Client: The target is an ASCH domain-containing protein from Leeia.

Target sequence: MSLISRLFKRTPPDFAVGQVWTYRHRAGEPGSTLQICQIDQDARLGRIFHIGVQRVRIPTPGGGLCENMPHLPVSLETLQQSVTAWQRDAPVPDDYREGYQIWRDAFDRGEAGIFTIPVADILDVTARMAEQGQPA

Starting minibinder: GQATGFQLVAFGINGYNFYVLVDTSKSPEEIREDIERMLKPYMEKLSPEERESVERQIDNFLERLQQ

Computed backbone of the complex, before any changes:
């Protein structure tokens, strides 16, 4: 690594449970943040970050609006490509645990994975699938 | 207990994962209808065995929510 590379390269963030971060959010979601709720260590995938995402705006099949995604399982790469600034540490709410357990059961059966794309892209994919489910 | 908020739920098909956004505050029947509507384009391309697997995964998810 050259001296010039060191001068322009930021040290990767050291992610920890409780941290609230701003991130490269979608244009329609000003003030959206993510919180690291739990970190698992997987023998194959390495660290798995279970995050909640607040102040999102995803239309739902029933005509409602999702404003909080309590659980997303993401990679380190997803966080590194997404986060912009640490905001604060906060107590982790219990609302992520239901989604976590559903994901954990499926993951242990080989029926779920983790996301490796930026959070904004995860939300775009989610919104497109929700649009397919809209009643006629 | 009454679930609050939206959950991203995974369904596995032949090594691929499909993620759907579920409003867990709804009744189990309403949740099933929402999931089936979101998955319909993909289900139409599946074999009978693959459809049955997805239906079992939906059943398992709904059973879990009621615990």
């Amino acid at each position: 690594m050259s001296l010039i590379s060191r001068l322009f390269k930021r040290t990767p963030p050291d992610f920890a449970v409780g941290q609230v971060w701003t991130y490269r959010h979608r244009a329609g979601e000003p003030g959206s943040t993510l919180q690291i709720c739990q970190i698992d260590q997987d023998a194959r995938l390495g660290r798995i970050f279970h995050i909640g995402v607040q102040r999102v705006r995803i239309p739902t099949p029933g005509g409602g609006l999702c404003e909080n995604m309590p659980h997303l399982p993401v990679s380190l790469e997803t966080l590194q490509q997404s986060v912009t600034a640490w905001q604060r540490d906060a107590p982790v709410p219990d609302d992520y645990r239901e989604g976590y357990q559903i994901w954990r059961d499926a993951f242990d059966r080989g029926e779920a994975g983790i996301f490796t794309i930026p959070v904004a892209d995860i939300l775009d994919v989610t919104a497109r699938m929700a649009e397919q489910g809209q009643p006629a | 207990g009454q679930a609050t908020g939206f959950q991203l739920v995974a369904f596995g098909i032949n090594g691929y994962n499909f993620y759907v956004l579920v409003d867990t505050s709804k009744s189990p029947e309403e949740i099933r209808e929402d999931i089936e509507r979101m998955l319909k384009p993909y289900m139409e391309k599946l074999s009978p065995e693959e459809r049955e697997s997805v239906e079992r995964q939906i059943d398992n998810f709904l059973e879990r929510l009621q615990q």

Consultant: Nothing here is measured; the structures and all effects on binding are a model's predictions.

Client: The first mutant makes N17V and L21W in the binder's second strand. What happens?

Consultant: N17 touches target A112 and hydrogen-bonds to its backbone, while L21 nestles among target I58, C66, M69 and T126. Predicted affinity falls, and the model cannot place the binder reliably. Valine has no side-chain hydrogen bond to offer and tryptophan may crowd the leucine's site, so either could be responsible.

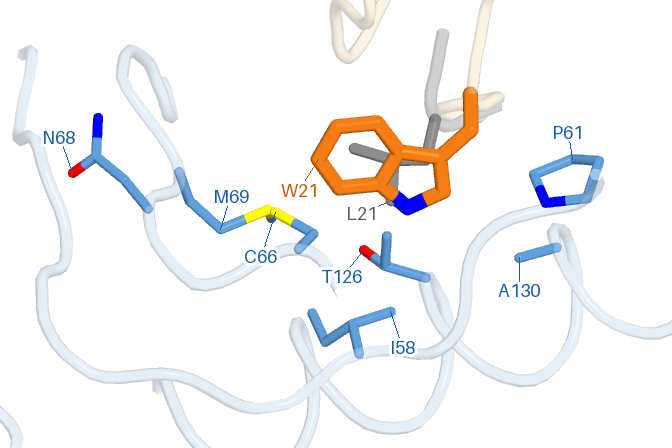
Binder L21W beside target I58, C66, M69 and T126, with the old side chain gray, the new one orange and target residues blue. In every panel, a dashed line is a polar contact in that particular model; some don't hold up in repeat predictions, and the text doesn't count them.

Client: What about F6Y with N17L?

Consultant: F6, in the first strand, rests against target T60, L65 and C66; N17 bonds to target A112. The predicted effect is negative, with no dependable binding geometry. Losing the asparagine's amide is again a possible cause.

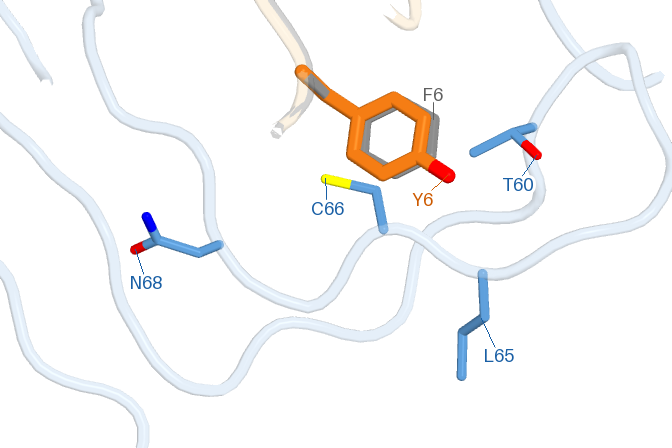
Binder F6Y with target T60, L65, C66 and N68.

Client: And F6Y with R37K?

Consultant: F6 covers that same patch, and R37, in the first helix, touches target G133 and bonds to its backbone. Predicted affinity is about unchanged, though the pose is uncertain, and the start remains the running best. This hints that N17L causes the previous decline.

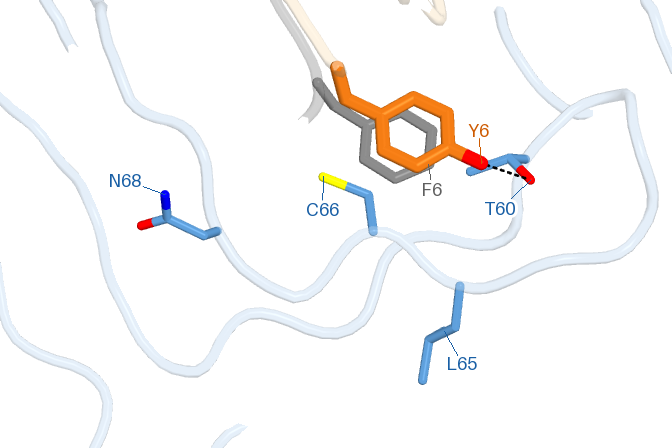
Binder F6Y near target T60, L65 and C66.

Client: How does M38W fare alone?

Consultant: M38, in the first helix, lies among target P61, M129, A130 and G133. The mutant is less likely to bind, by the model. No trustworthy pose emerges, but a rigid indole plausibly fits this space less well than flexible methionine.

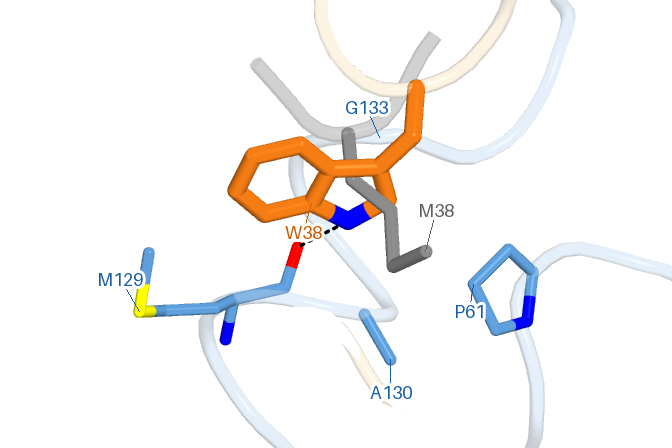
Binder M38W amid target P61, M129, A130 and G133.

Client: What do K26M and R37E do?

Consultant: Loop residue K26 grazes target G62, and R37 bonds to the target's G133 backbone. The predicted effect is neutral, so neither is kept. M26 finds no lasting contact, and E37 touches G133 without the bond. Binder N17 also loses its bond to target A112, and binder R64 its contact with target Q101. The contacts don't explain why these losses cost so little.

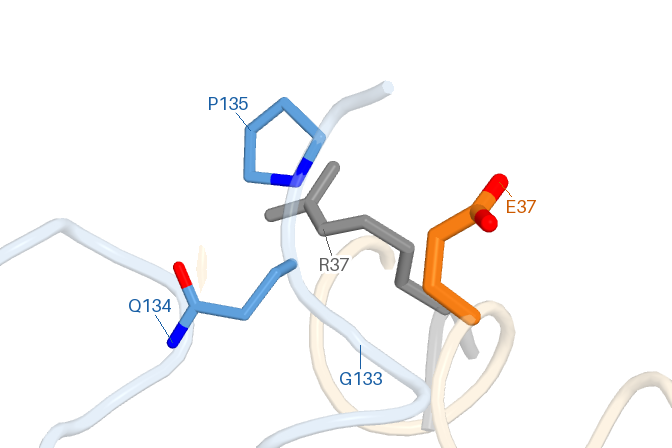
Binder R37E beside target G133, Q134 and P135.

Client: How about Y19W with N60R?

Consultant: Y19, in the second strand, bonds to the target's G113 backbone and leans on its F115. N60, in the second helix, has no stable partner. Predicted affinity rises sharply, making this the running best.

W19 gives up that bond but meets target P73, W103 and F115, a ring-rich surface that should suit a broad indole. R60 forms a salt bridge with target E111 and lies against target R109, despite their like charges. Binder N17 switches its bond from target A112 to E111, and binder M38 gains a backbone bond to target Q132. Better burial and charge pairing may both contribute; this mutant cannot separate them.

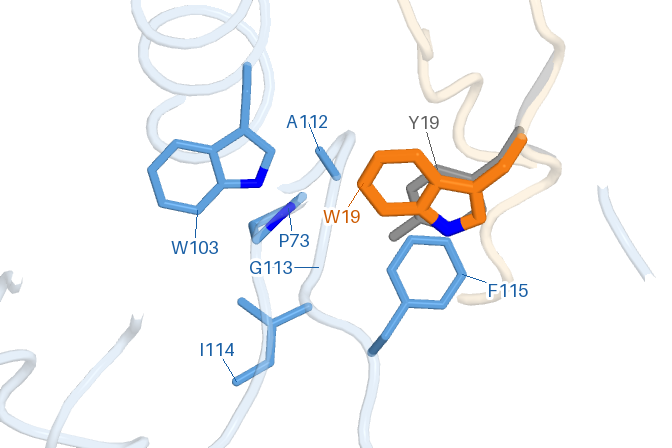
Binder Y19W with target P73, W103, G113 and F115.

Client: On that design, what about D34N and R37G?

Consultant: Both sit in the first helix. D34 touches target P61; R37 bonds to target G133 and contacts P135 too. The modelled interface deteriorates. N34 still meets P61, but G37 only brushes target Q132 and G133, and binder K26 loses a bond to the P61 backbone. Glycine removes the long side chain and may also loosen the helix.

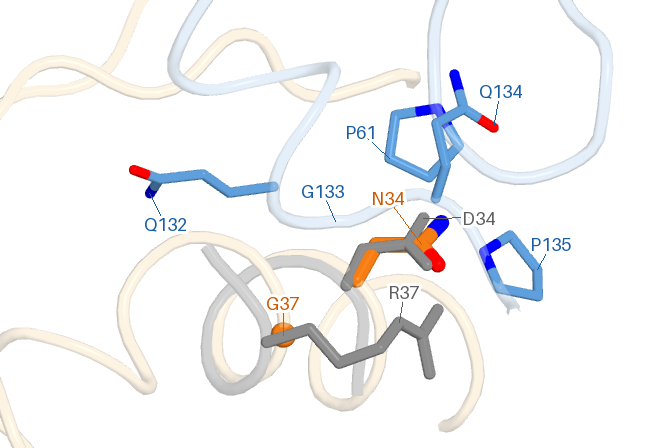
Binder R37G and D34N near target P61, Q132, G133 and P135.

Client: And L39Y?

Consultant: L39, also in the first helix, scarcely reaches target M129. Predicted affinity falls steeply. Y39 does settle against M129, but binder N17 loses its bonds to the target's E111 and G113 backbone, and binder F6 leaves target L65. The larger ring probably shifts the binder, buying local packing at the strands' expense.

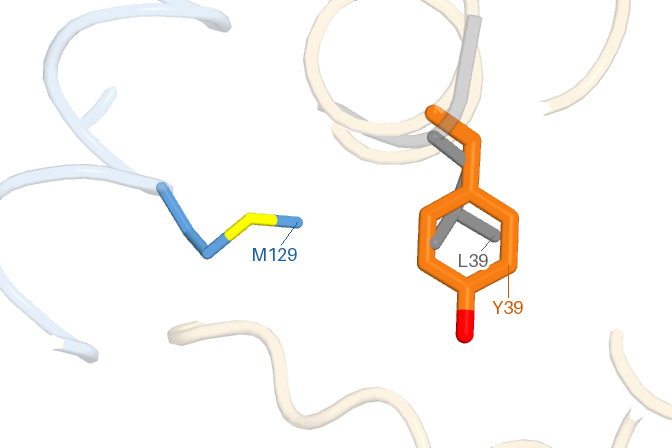
Binder L39Y beside target M129.

Client: What comes of N17D with M38Q?

Consultant: N17 bonds to the backbone of target E111 and G113. M38 contacts target M129 and A130, with a backbone bond to Q132. The predicted effect is negative. D17 keeps the G113 bond but not the E111 one, perhaps because aspartate cannot donate as an amide does. Q38 retains methionine's contacts and adds target P61, yet puts a polar group in largely nonpolar surroundings. Binder L21 also slides from target I58 and C66 to T60 and A130. Either edit could be at fault.

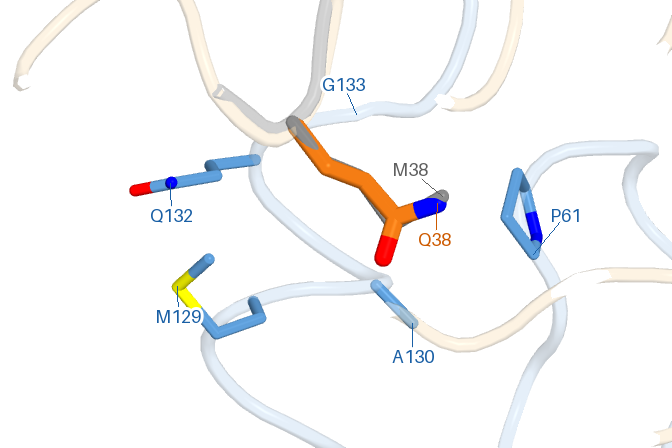
Binder M38Q among target P61, M129, A130 and Q132.

Client: What about Y42W and Q57K?

Consultant: Y42, in the first helix, lies against target M129, and Q57, in the second, against target E111. By the model, this mutant is far less likely to bind, and its placement is unresolved. Lysine near a glutamate looks attractive, so tryptophan's bulk is one suspect, but there are no contacts to confirm it.

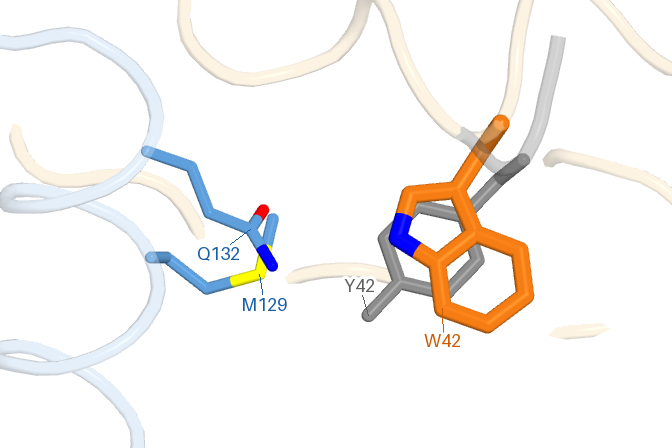
Binder Y42W with target M129 and Q132.

Client: Does L65M change anything?

Consultant: The binder's L65, in the second helix, only skims target E98 and I102. Predicted affinity falls. M65 brushes just E98, and binder M38 loses contact with target A130. Such small changes don't clearly explain the result.

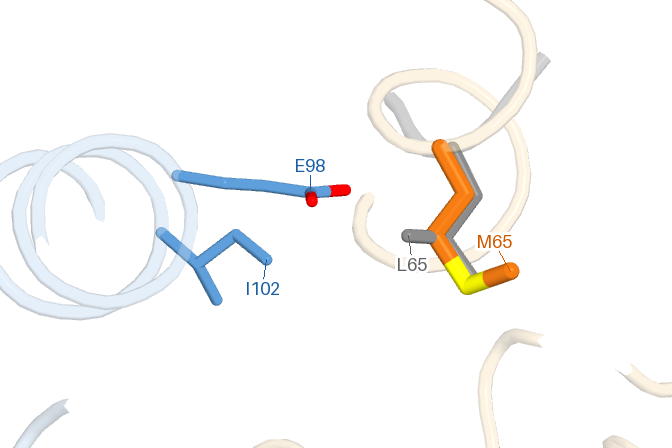
Binder L65M near target E98 and I102.

Client: And R60E?

Consultant: R60 pairs with target E111 while lying alongside target R109. The modelled interface deteriorates badly. E60 makes its own salt bridge with R109 but sits near the like-charged E111. Binder R56 now pairs with E111, and binder N17 loses its bond to that residue's backbone. The two arrangements appear unequal, perhaps because arginine at 60 helps hold this target loop against the binder's strands.

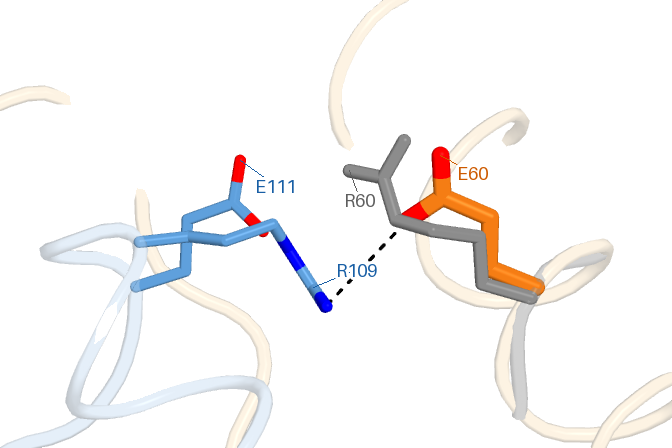
Binder R60E with target R109 and E111.

Client: How do G12A and Y42Q fare?

Consultant: G12, in the first strand, shares a backbone-to-backbone hydrogen bond with target E111, and Y42 rests on target M129. The predicted effect is positive, and both edits join the running best. A12 shows packing against E111 in place of the bond, Q42 only grazes target Q132, and binder L21 loses target M69. Alanine may steady the strand, or a slimmer residue at 42 may ease crowding, consistent with the Y42W mutant. Neither edit is tested alone.

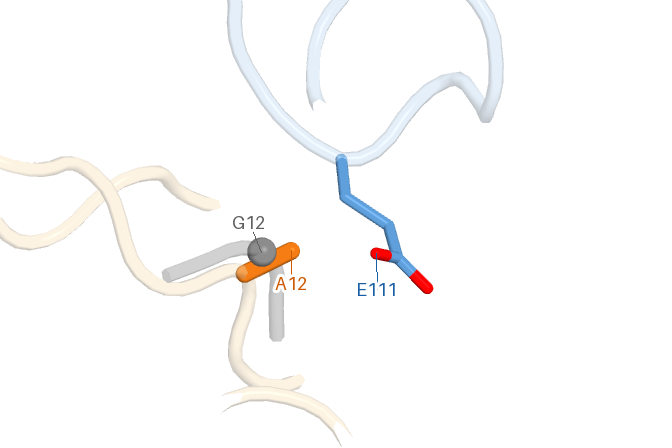
Binder G12A beside target E111.

Client: What happens with Q7F and L8K?

Consultant: In the first strand, Q7 bonds to the target's G99 backbone, and L8 sits among target M69, L72 and F115. Predicted affinity falls a long way, and the model settles on no clear pose. Burying lysine's charge in that oily patch is probably costly, and phenylalanine cannot replace glutamine's hydrogen bond.

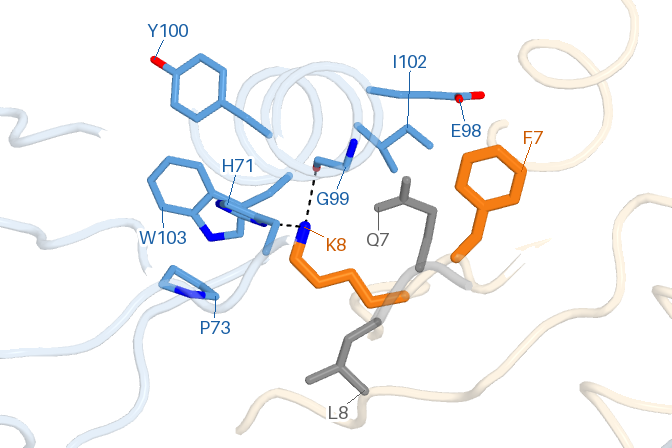
Binder L8K and Q7F with target H71, P73, E98, G99, I102 and W103.

Client: And F61Y?

Consultant: F61, in the second helix, presses against target I102. The modelled interface improves, giving a new running best. Y61 keeps that contact, while binder Q7 trades its bond to target G99 for one to E98 and now lies against G99. Binder L8 loses target L72. The hydroxyl has no evident target partner, so the benefit may come from a small repositioning.

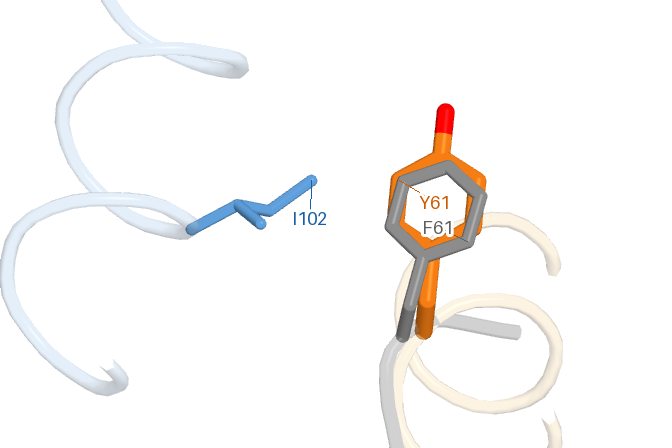
Binder F61Y beside target I102.

Client: What about A10K with L21K?

Consultant: A10, in the first strand, meets target A112, and L21 meets target I58, C66 and T126. The predicted effect is strongly negative, with no reliable placement. Both edits put long, charged side chains at mostly nonpolar contacts, which likely costs both fit and hydration.

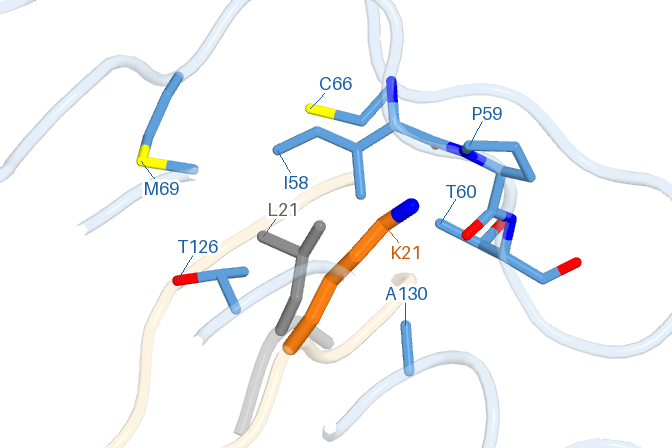
Binder L21K, laid onto the earlier design's pose, with target I58, C66, M69 and T126.

Client: Which design is best overall?

Consultant: The one carrying G12A, Y19W, Y42Q, N60R and F61Y. By the model, it is far more likely to bind than the start, and its interface is predicted with confidence.

Final sequence: GQATGFQLVAFAINGYNFWVLVDTSKSPEEIREDIERMLKPQMEKLSPEERESVERQIDRYLERLQQ

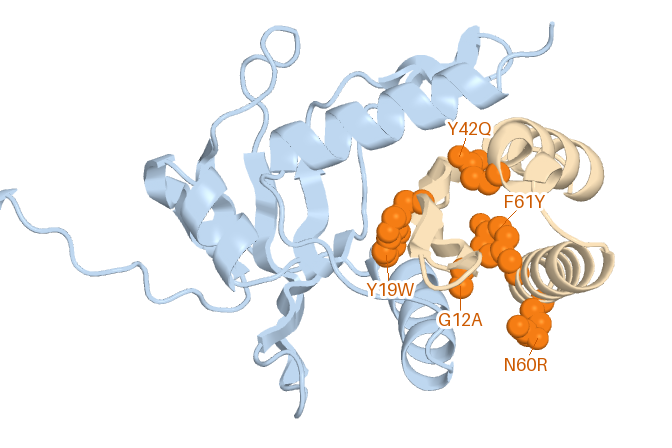
The whole final complex, with the target pale blue, the binder pale orange and side chains that differ from the start as orange spheres.

Client: So what does this target want from a binder?

Consultant: The predictions favor nonpolar side chains along the binder's strands: F6 against target T60, L65 and C66, L8 against target M69 and F115, L21 against target I58, C66 and T126, and a broad W19 against target P73, W103 and F115. The target loop from E111 to G113 suits small binder residues at 10 and 12, an amide at 17 to bond with its backbone, and arginine at 60 to pair with E111.

Around these, binder Q7 bonds to target E98, Y61 covers target I102, and R64 pairs with target D105. Flexible M38 fits beside target M129 and A130, while position 37 seems to tolerate other long, charged residues.

The predictions argue against larger rings at binder positions 38 and 39, glutamate at 60 and methionine at 65. Less certainly, because the edits come in pairs, they also disfavor lysine at the nonpolar strand contacts, replacing N17, tryptophan at 21 or 42, and glycine at 37. They favor added packing that leaves the binder hydrogen-bonded to the target's E111 loop.